The target is the delta subunit of ATP synthase from Spiroplasma, or possibly one domain of it. The site is a largely helical surface where nonpolar side chains lie among charged ones, and the binder is a 93-residue miniprotein.

Target sequence: MLISEKFIDNYAAALMDLALETKKNDHFLEVSNIIVELFKQEPDYIKLMMNADIPKEERKNILAKPFQKVIDPLILNALFLLIDREAFCYVRRIFKRLRKLINISYDVQYGNIYSTQPLTKKQITTIETKLSKKFGYHIELVNKIDSSLLGGVRIKIKHEIIDGSIAGQLETMRQKAIHNK

Starting binder: DRRRRRRRVRSLARLAKELFPFIASFEDDDDSDVYRRYWRRFRRFARRFENADDDDDLEEARAALMAAIIFLLKQAIKYLLRRYRRRRRRRDD

The two are predicted to dock like this:
């Protein structure tokens, strides 16, 4: 791993930790989109922030003027640290990485799998894997007992994804795999 | 979910509304009137989709507001770059 890749990864991970701690994932995502696109269109602004002939405090003041109304102070301070570290040239790469981390976190969907009997971890993992492949995002399920079920399983995902025919089809496939010779 | 998308659209709309007069204070030339008319059109467009119920309307509103915010920031950055270059020429003289 290149030293610059390690720096970029560590910086983005720190920003991801801040997003999670403050519960501002949506804002950090929108800011990441803004920063990546804006500095693609205005690379001379990055060159200004990297210009050693300009005192760092002056560079920070220039940076703050357009962004102080748009972004959380924590993110603005992170941009100031890039100026202090003479690393503002990595700004687009850092926020592209942060955007990827946030999008991965949204792709994890949590739900419940209801059954009349406890499911093993292996059974749960098998269903999680099949659902994740089917829907294209990572699914994590917590097993809960529901004795009112007539049989099989019922899956409820936090965003009210329909669990009927799709969940029943997957359960039928699982049952066939178990009972086939 | 839809509730999160609505919240993001409202947040972007407030941001754009606050950002326009702030950035307009940087522009001190004939472009400010054109800029105000342009921004009024975008504000009316974004307000129409604020609290929209349809997912397509919400995404259209979000994309339009994001584009407006990026445009405003781009104009502010261009102004700051011109101002810095002007100051540098005066120092060199």
């Amino acid at each position: 791993m290149l030293i610059s890749e390690k720096f970029i990864d560590n910086y983005a991970a720190a920003l991801m930790d801040l997003a999670l701690e403050t519960k501002k994932n949506d804002h950090f995502l929108e800011v990441s989109n803004i920063i990546v696109e804006l500095f693609k269109q205005e690379p001379d602004y990055i060159k200004l922030m990297m210009n050693a002939d300009i005192p760092k405090e002056e560079r920070k003041n220039i940076l703050a003027k357009p962004f102080q109304k748009v972004i959380d102070p924590l993110i603005l301070n992170a941009l100031f640290l890039l100026i202090d570290r003479e690393a503002f040239c990595y700004v687009r790469r850092i926020f592209k990485r942060l955007r990827k981390l946030i999008n991965i976190s949204y792709d994890v969907q949590y739900g419940n799998i209801y059954s009349t009997q406890p499911l093993t971890k292996k059974q749960i993992t098998t269903i999680e894997t099949k659902l994740s492949k089917k829907f294209g995002y990572h699914i994590e399920l917590v097993n809960k007992i529901d004795s009112s079920l007539l049989g099989g399983v019922r899956i409820k995902i936090k965003h009210e994804i329909i669990d009927g025919s799709i969940a029943g089809q997957l359960e039928t496939m699982r049952q066939k795999a178990i009972h086939n010779k | 979910d839809r509730r999160r998308r609505r919240r993001r659209v409202r947040s972007l709309a407030r941001l754009a509304k606050e950002l326009f007069p702030f950035i307009a204070s940087f522009e001190d030339d004939d472009d400010s009137d054109v800029y105000r008319r342009y921004w009024r059109r975008f504000r009316r467009f974004a307000r129409r989709f604020e609290n929209a119920d349809d997912d397509d309307d919400l995404e259209e509103a979000r994309a339009a507001l994001m584009a407006a915010i990026i445009f405003l920031l781009k104009q502010a950055i261009k102004y700051l770059l011109r101002r810095y270059r002007r100051r540098r020429r005066r120092r060199d003289d």

All structures and binding outcomes here are computer predictions, not measurements. Each candidate carries replacements in the binder and is compared with the baseline, the best design so far.

## Position 7

Arg7, in the binder's first helix, forms a salt bridge with target Asp26. What happens with p.Arg7Met?

The candidate scores about level with the baseline and is set aside. Methionine finds no lasting contact, which suggests that this bridge is dispensable.

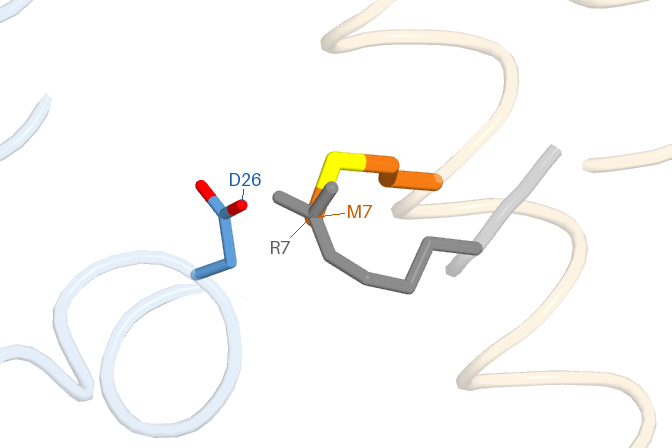
Close-up of p.Arg7Met by target Asp26, with the old side chain gray, the new one orange and target residues blue. The close-ups each come from a single predicted structure, whose polar contacts are dashed; only those that persist from model to model count as bonds in the text.

## Positions 8, 22, 74 and 76

Binder Arg8 lies against target Asp26 and pairs with Glu30, while Phe22 rests on target Lys65, Gln68 and Lys69. Binder Lys74 meets target Glu42 and hydrogen-bonds to Gln41, and Ala76 grazes target Pro66. How do p.Arg8Gln, p.Phe22Leu, p.Lys74Asn and p.Ala76Leu fare together?

They are predicted to weaken binding and are dropped. The binder has no reliable placement, so contacts cannot show which replacement is responsible.

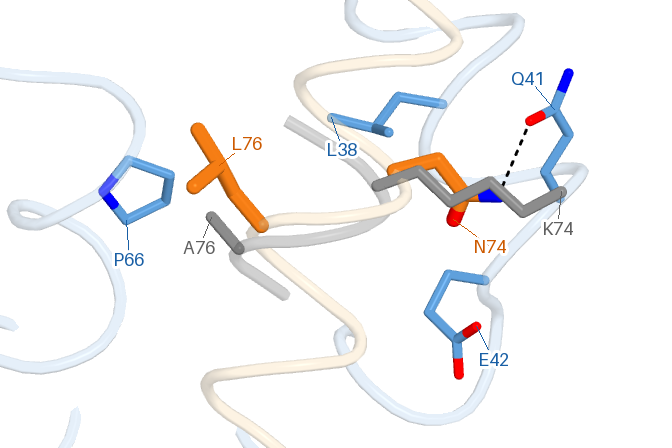
p.Lys74Asn and p.Ala76Leu with target Leu38, Gln41, Glu42 and Pro66.

## Position 70

Ile70, in the binder's third helix, leans on target Glu37. What does p.Ile70Asp do?

It is predicted to destabilize the complex severely and is discarded. No dependable binding arrangement emerges. Aspartate probably both removes nonpolar packing and repels the neighboring glutamate.

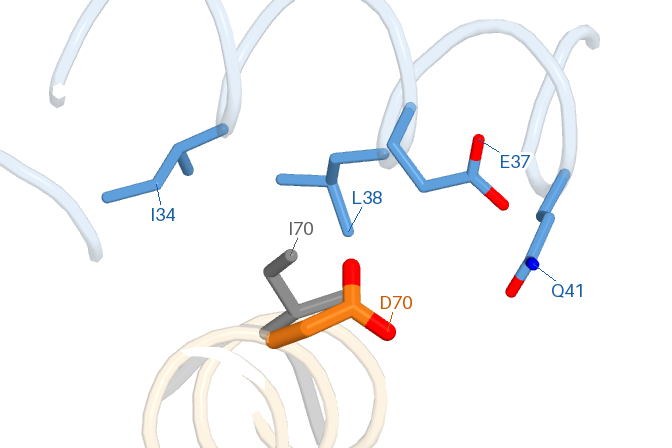
p.Ile70Asp with target Ile34, Glu37, Leu38 and Gln41.

## Positions 8, 76, 80 and 81

Besides Arg8 at target Glu30 and Ala76 near target Pro66, the binder has Leu80 on target Lys65 and Pro66, and Leu81 on target Tyr45 and Leu48. What follows from p.Arg8Leu, p.Ala76Leu, p.Leu80Val and p.Leu81Ile?

Predicted binding hardly moves, and the baseline stays. Leu8 touches target Asp26, Leu76 meets Pro66, Val80 shifts to Ile62 and Ile81 keeps Tyr45. The new packing may offset the salt bridges lost with target Glu30 and Glu58.

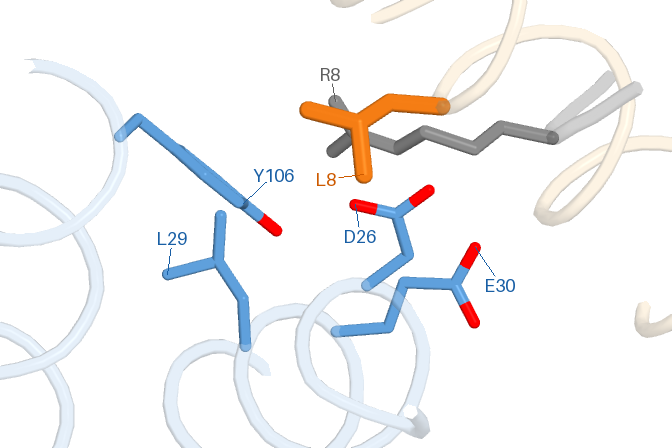
p.Arg8Leu with target Asp26, Leu29, Glu30 and Tyr106.

## Position 22

Binder Phe22 spreads its ring across target Lys65, Gln68 and Lys69. How does the flexible chain of p.Phe22Met compare?

It scores much like the baseline and is not kept. Met22 settles on target Pro66 instead, so the ring appears unnecessary.

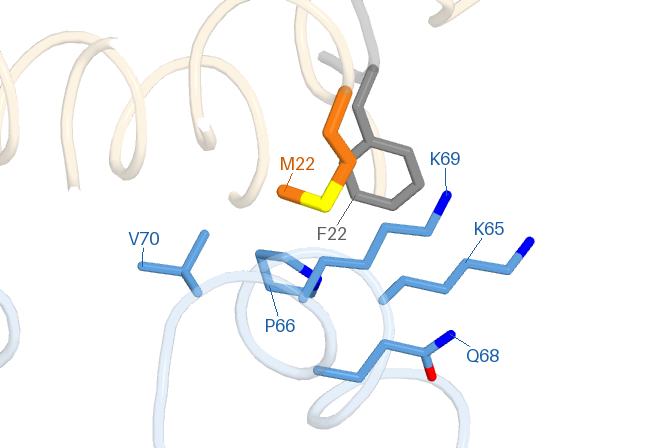
p.Phe22Met with target Lys65, Pro66, Gln68, Lys69 and Val70.

## Positions 8, 77, 78 and 87

Binder Arg8 and Arg87 pair with target Glu30 and Glu58, respectively. Binder Ile77 sits against target Leu38, Glu42 and Tyr45, and Lys78 also touches that glutamate. What comes of p.Arg8Lys, p.Ile77Asn, p.Lys78Arg and p.Arg87Lys?

The set is predicted to impair binding and is left behind. The binder's position becomes uncertain. Three replacements preserve charge, making polar Asn77 amid nonpolar neighbors a plausible cause, though it is not tested alone.

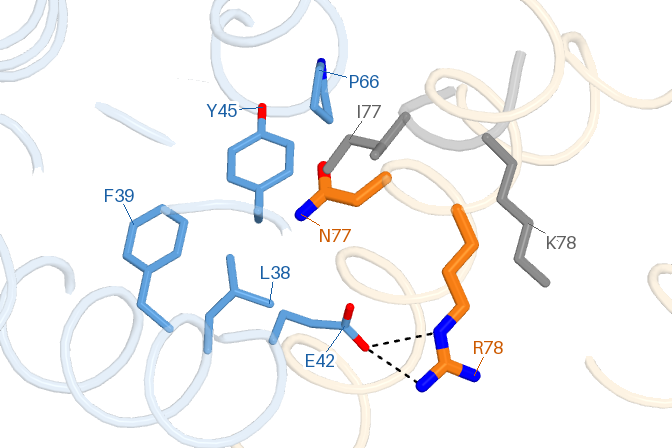
p.Ile77Asn and p.Lys78Arg with target Leu38, Phe39, Glu42, Tyr45 and Pro66.

## Position 1

Binder Asp1 has no persistent contact with the target. Does p.Asp1Glu matter?

The modelled binding is essentially unchanged, and the baseline stands. Glu1 finds no steady partner either. The distant bridge from binder Arg87 to target Glu58 disappears, apparently at little cost.

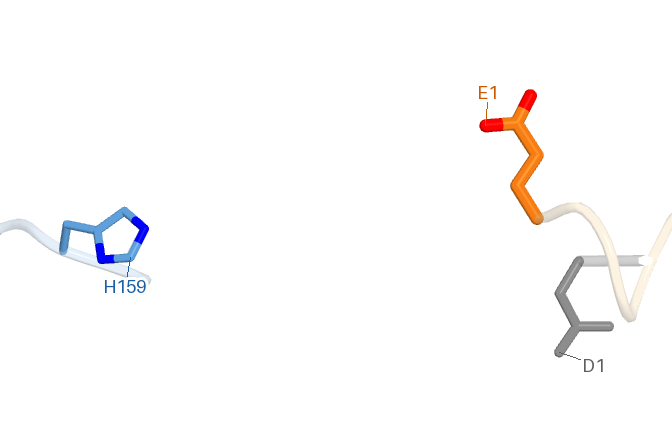
p.Asp1Glu with target His159.

## Position 74

Binder Lys74 hydrogen-bonds to target Gln41 and lies along Glu42. What happens when p.Lys74Ile removes its charge?

The candidate scores on a par with the baseline and is not adopted. Ile74 nestles against target Leu38 and Gln41, perhaps making up for the hydrogen bond with nonpolar contact.

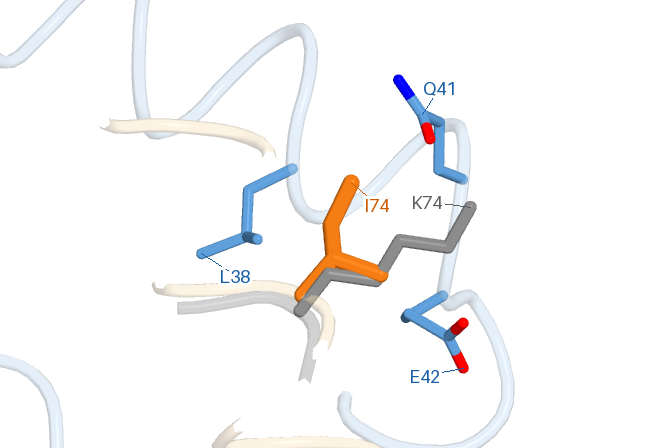
p.Lys74Ile with target Leu38, Gln41 and Glu42.

## Position 4

Binder Arg4 rests against target Tyr106. What is the effect of p.Arg4Leu?

Predicted binding holds steady, so the baseline remains. Leucine reaches the same tyrosine, suggesting that this contact needs no positive charge.

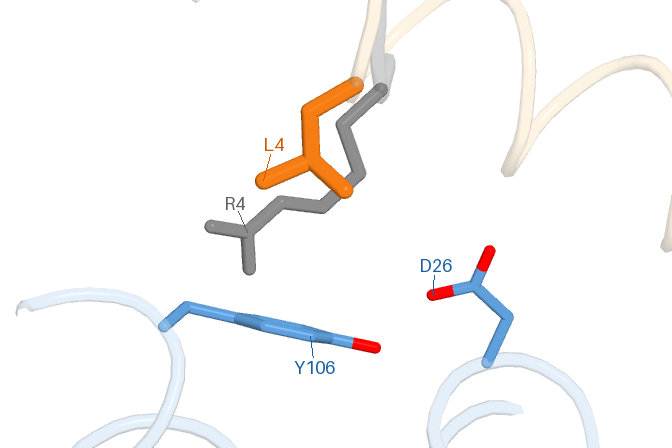
p.Arg4Leu with target Asp26 and Tyr106, the old binder overlaid on the new pose.

## Position 22 again

The baseline still has Phe22 over target Lys65, Gln68 and Lys69. How does the smaller, branched side chain of p.Phe22Val do?

It scores about the same and is passed over. Val22 touches target Pro66 and Lys69, and binder Leu73 gains target Phe67. Position 22 seems to accept nonpolar residues of quite different sizes.

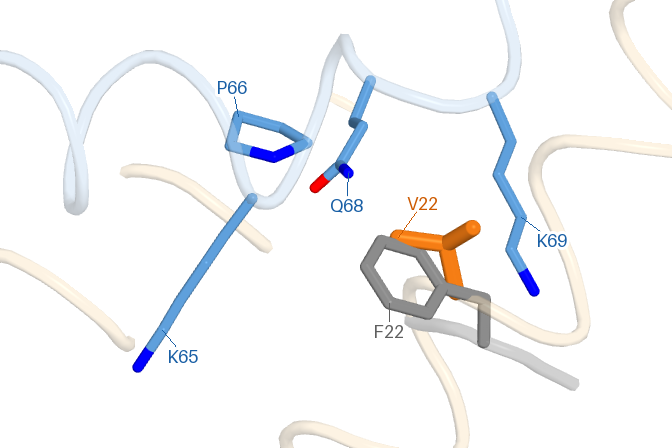
p.Phe22Val with target Lys65, Pro66, Gln68 and Lys69.

## Positions 7, 69, 78 and 88

Binder Arg7 pairs with target Asp26, Ile69 contacts target Ile34, Lys78 meets target Glu42, and Arg88 skims target Asn51 and Asp53. Where do p.Arg7Glu, p.Ile69Phe, p.Lys78Leu and p.Arg88His lead?

Together they are predicted to diminish binding sharply, and none is retained. No trustworthy pose results. Glu7 might repel target Asp26, or Phe69 might crowd target Ile34, but the effects cannot be separated.

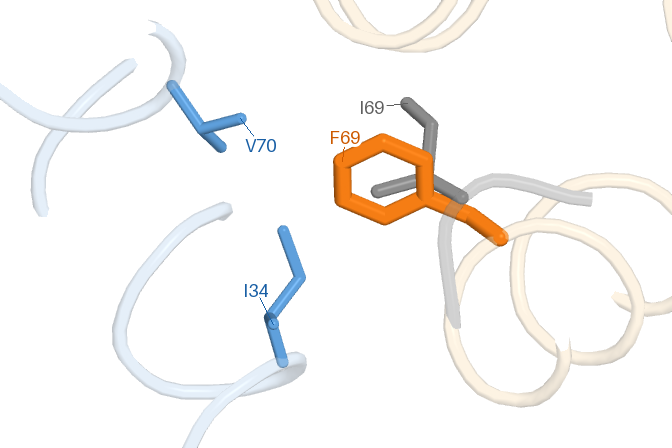
p.Ile69Phe with target Ile34 and Val70.

## Position 73

Binder Leu73 lies against target Leu38 and Pro66. What does p.Leu73Asn, similar in size but polar, bring?

It scores far below the baseline and is rejected. The binder no longer docks in a credible way. Burying an amide on this nonpolar patch likely costs hydrogen bonds to water with little in return.

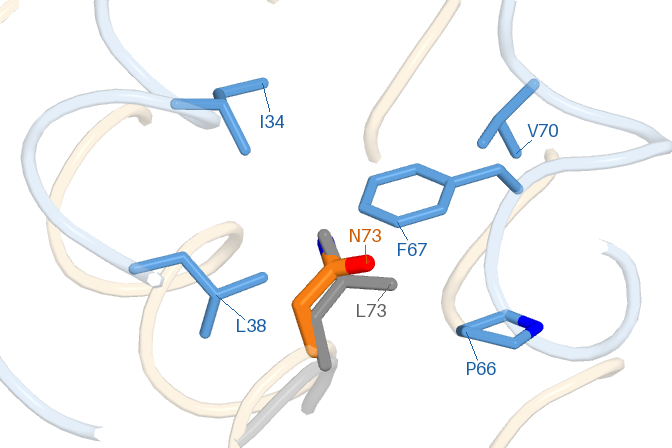
p.Leu73Asn with target Ile34, Leu38, Pro66, Phe67 and Val70.

## Positions 8, 15, 18 and 22

Binder Arg8 meets target Asp26 and Glu30, Leu15 touches target Val70, Glu18 has no steady partner, and Phe22 covers target Lys65, Gln68 and Lys69. What results from p.Arg8Leu, p.Leu15Ile, p.Glu18Arg and p.Phe22Val?

The combination is predicted to boost binding greatly, and all four enter the new baseline. Leu8 lies on target Asp26, Leu29 and Glu30, Ile15 moves to His27 and Ile34, and Arg18 takes up Val70, while Val22 only brushes the target. Binder Leu12 also reaches target Ile34.

The first helix seems better seated. Leu8 and Val22 appeared in earlier level-scoring candidates, which points toward Ile15, Arg18 or a joint effect, without singling out any replacement.

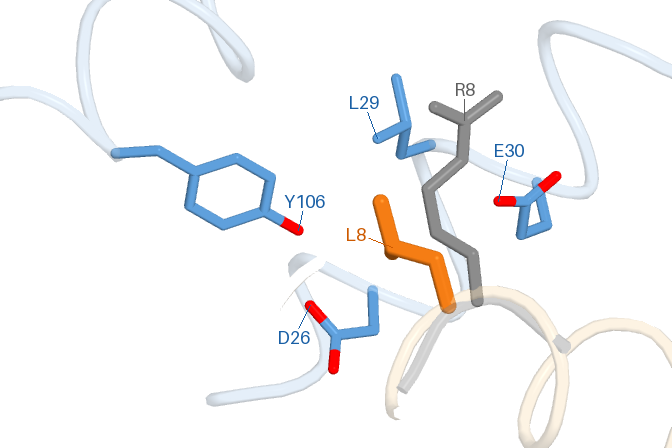
p.Arg8Leu with target Asp26, Leu29, Glu30 and Tyr106, the old binder overlaid on the new pose.

## Positions 15, 26, 74 and 80

Binder Ile15 now contacts target His27 and Ile34, and Phe26 grazes target Lys65. Binder Lys74 bonds with target Gln41, Glu42 and Tyr45, while Leu80 covers target Ile62, Lys65 and Pro66. How do p.Ile15Phe, p.Phe26Tyr, p.Lys74Arg and p.Leu80Arg perform?

They are predicted to weaken binding substantially and go no further. Phe15 trades target His27 for Val70 and Ile71, Tyr26 has no stable contact, Arg74 loses target Gln41, and Arg80 loses target Pro66. Binder Leu8 also leaves target Asp26 and Leu29. The bulky Phe15 may unseat the first helix, or Arg80 may repel target Lys65.

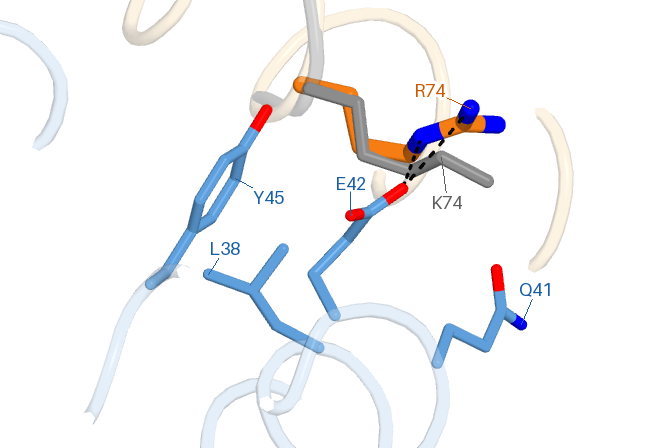
p.Lys74Arg with target Leu38, Gln41, Glu42 and Tyr45.

## Position 26

Phe26, in a binder loop, only just reaches target Lys65. What does p.Phe26Tyr do alone?

It scores alongside the baseline, which is retained. Tyr26 merely skirts target Lys65 and Pro66, so it is unlikely to explain the previous loss by itself.

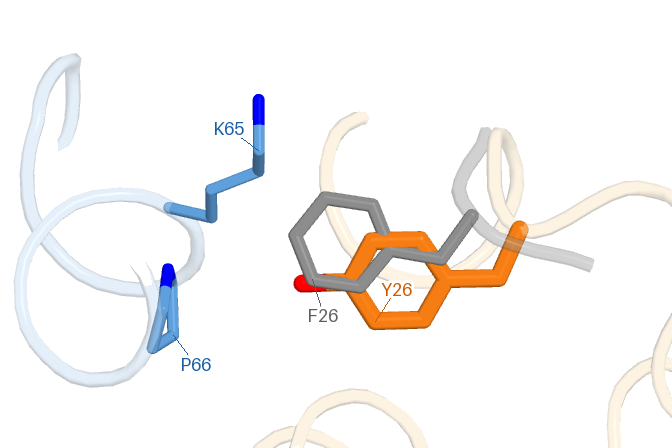
p.Phe26Tyr with target Lys65 and Pro66.

## Positions 4, 11, 66 and 73

Binder Arg4 meets target Tyr106 and Asp107, and Ser11 lightly touches target Asp26, His27 and Glu30. Binder Met66 rests on target Asn33 and Ile34, and Leu73 on target Leu38, Pro66 and Phe67. What follows from p.Arg4Tyr, p.Ser11Arg, p.Met66Ile and p.Leu73Met?

The candidate is predicted to destabilize the complex heavily and is abandoned. The binder adopts a different pose, with Tyr4 at target Asp53, Arg11 near Asn51, Ile66 at Ile62, and Met73 on Leu38, Tyr45 and Pro66. The altered side chains may not fit the former arrangement, but no single one can be blamed.

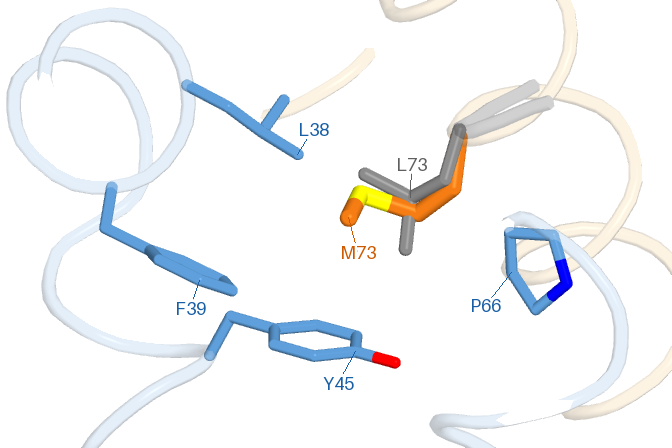
p.Leu73Met with target Leu38, Phe39, Tyr45 and Pro66, the old binder overlaid on the new pose.

## Position 80

Binder Leu80 lies over target Ile62, Lys65 and Pro66. How does the polar, uncharged p.Leu80Gln fare?

It is predicted to strengthen binding and joins the baseline. Gln80 keeps the same partners, while binder Ile77 gains target Pro66 and Leu8 exchanges target Glu30 for Tyr106. The contacts do not fully explain the gain. Glutamine may suit a spot beside lysine, offering leucine-like packing without arginine's positive charge.

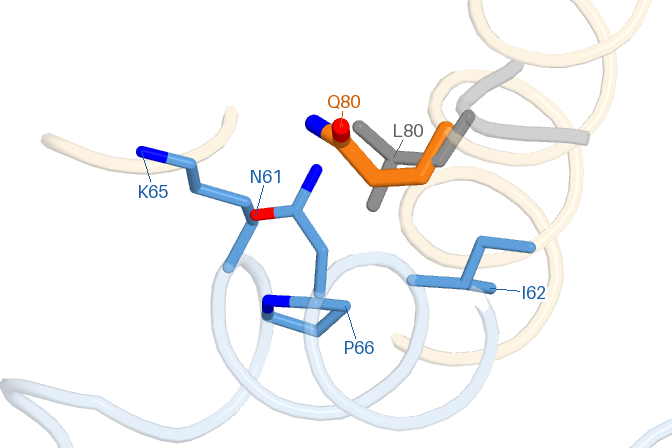
p.Leu80Gln with target Asn61, Ile62, Lys65 and Pro66.

## What the predictions favor

The best design carries p.Arg8Leu, p.Leu15Ile, p.Glu18Arg, p.Phe22Val and p.Leu80Gln. It scores far above the start, with a confidently modelled interface.

Final binder: DRRRRRRLVRSLARIAKRLFPVIASFEDDDDSDVYRRYWRRFRRFARRFENADDDDDLEEARAALMAAIIFLLKQAIKYQLRRYRRRRRRRDD

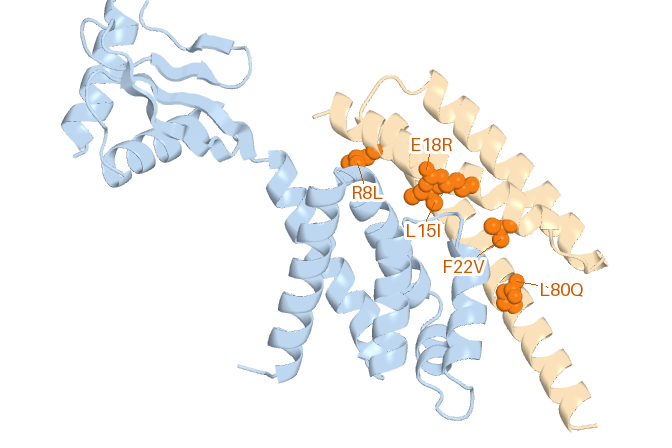
The whole final complex, with the target pale blue, the binder pale orange and side chains that differ from the start as orange spheres.

The predictions favor a nonpolar core on the binder's third helix: Ile70 against target Ile34, Glu37 and Leu38, and Leu73 against target Leu38 and Phe67. Binder Met66, Ile69 and Ile77 extend this surface, though none is tested alone.

On the first helix, the favored combination puts Leu8 by target Leu29 and Tyr106, Ile15 on target His27 and Ile34, and Arg18 at target Val70, whose backbone it hydrogen-bonds. Binder position 80 prefers glutamine to leucine, while positions 4, 7, 22, 26 and 74 tolerate the single replacements tried.

The clearest things to avoid in the binder are a negative charge at position 70 and a polar amide at 73. With less certainty, the predictions also disfavor a polar residue at 77, bulky rings at 15 or 69, and like charges facing target Asp26 or Lys65.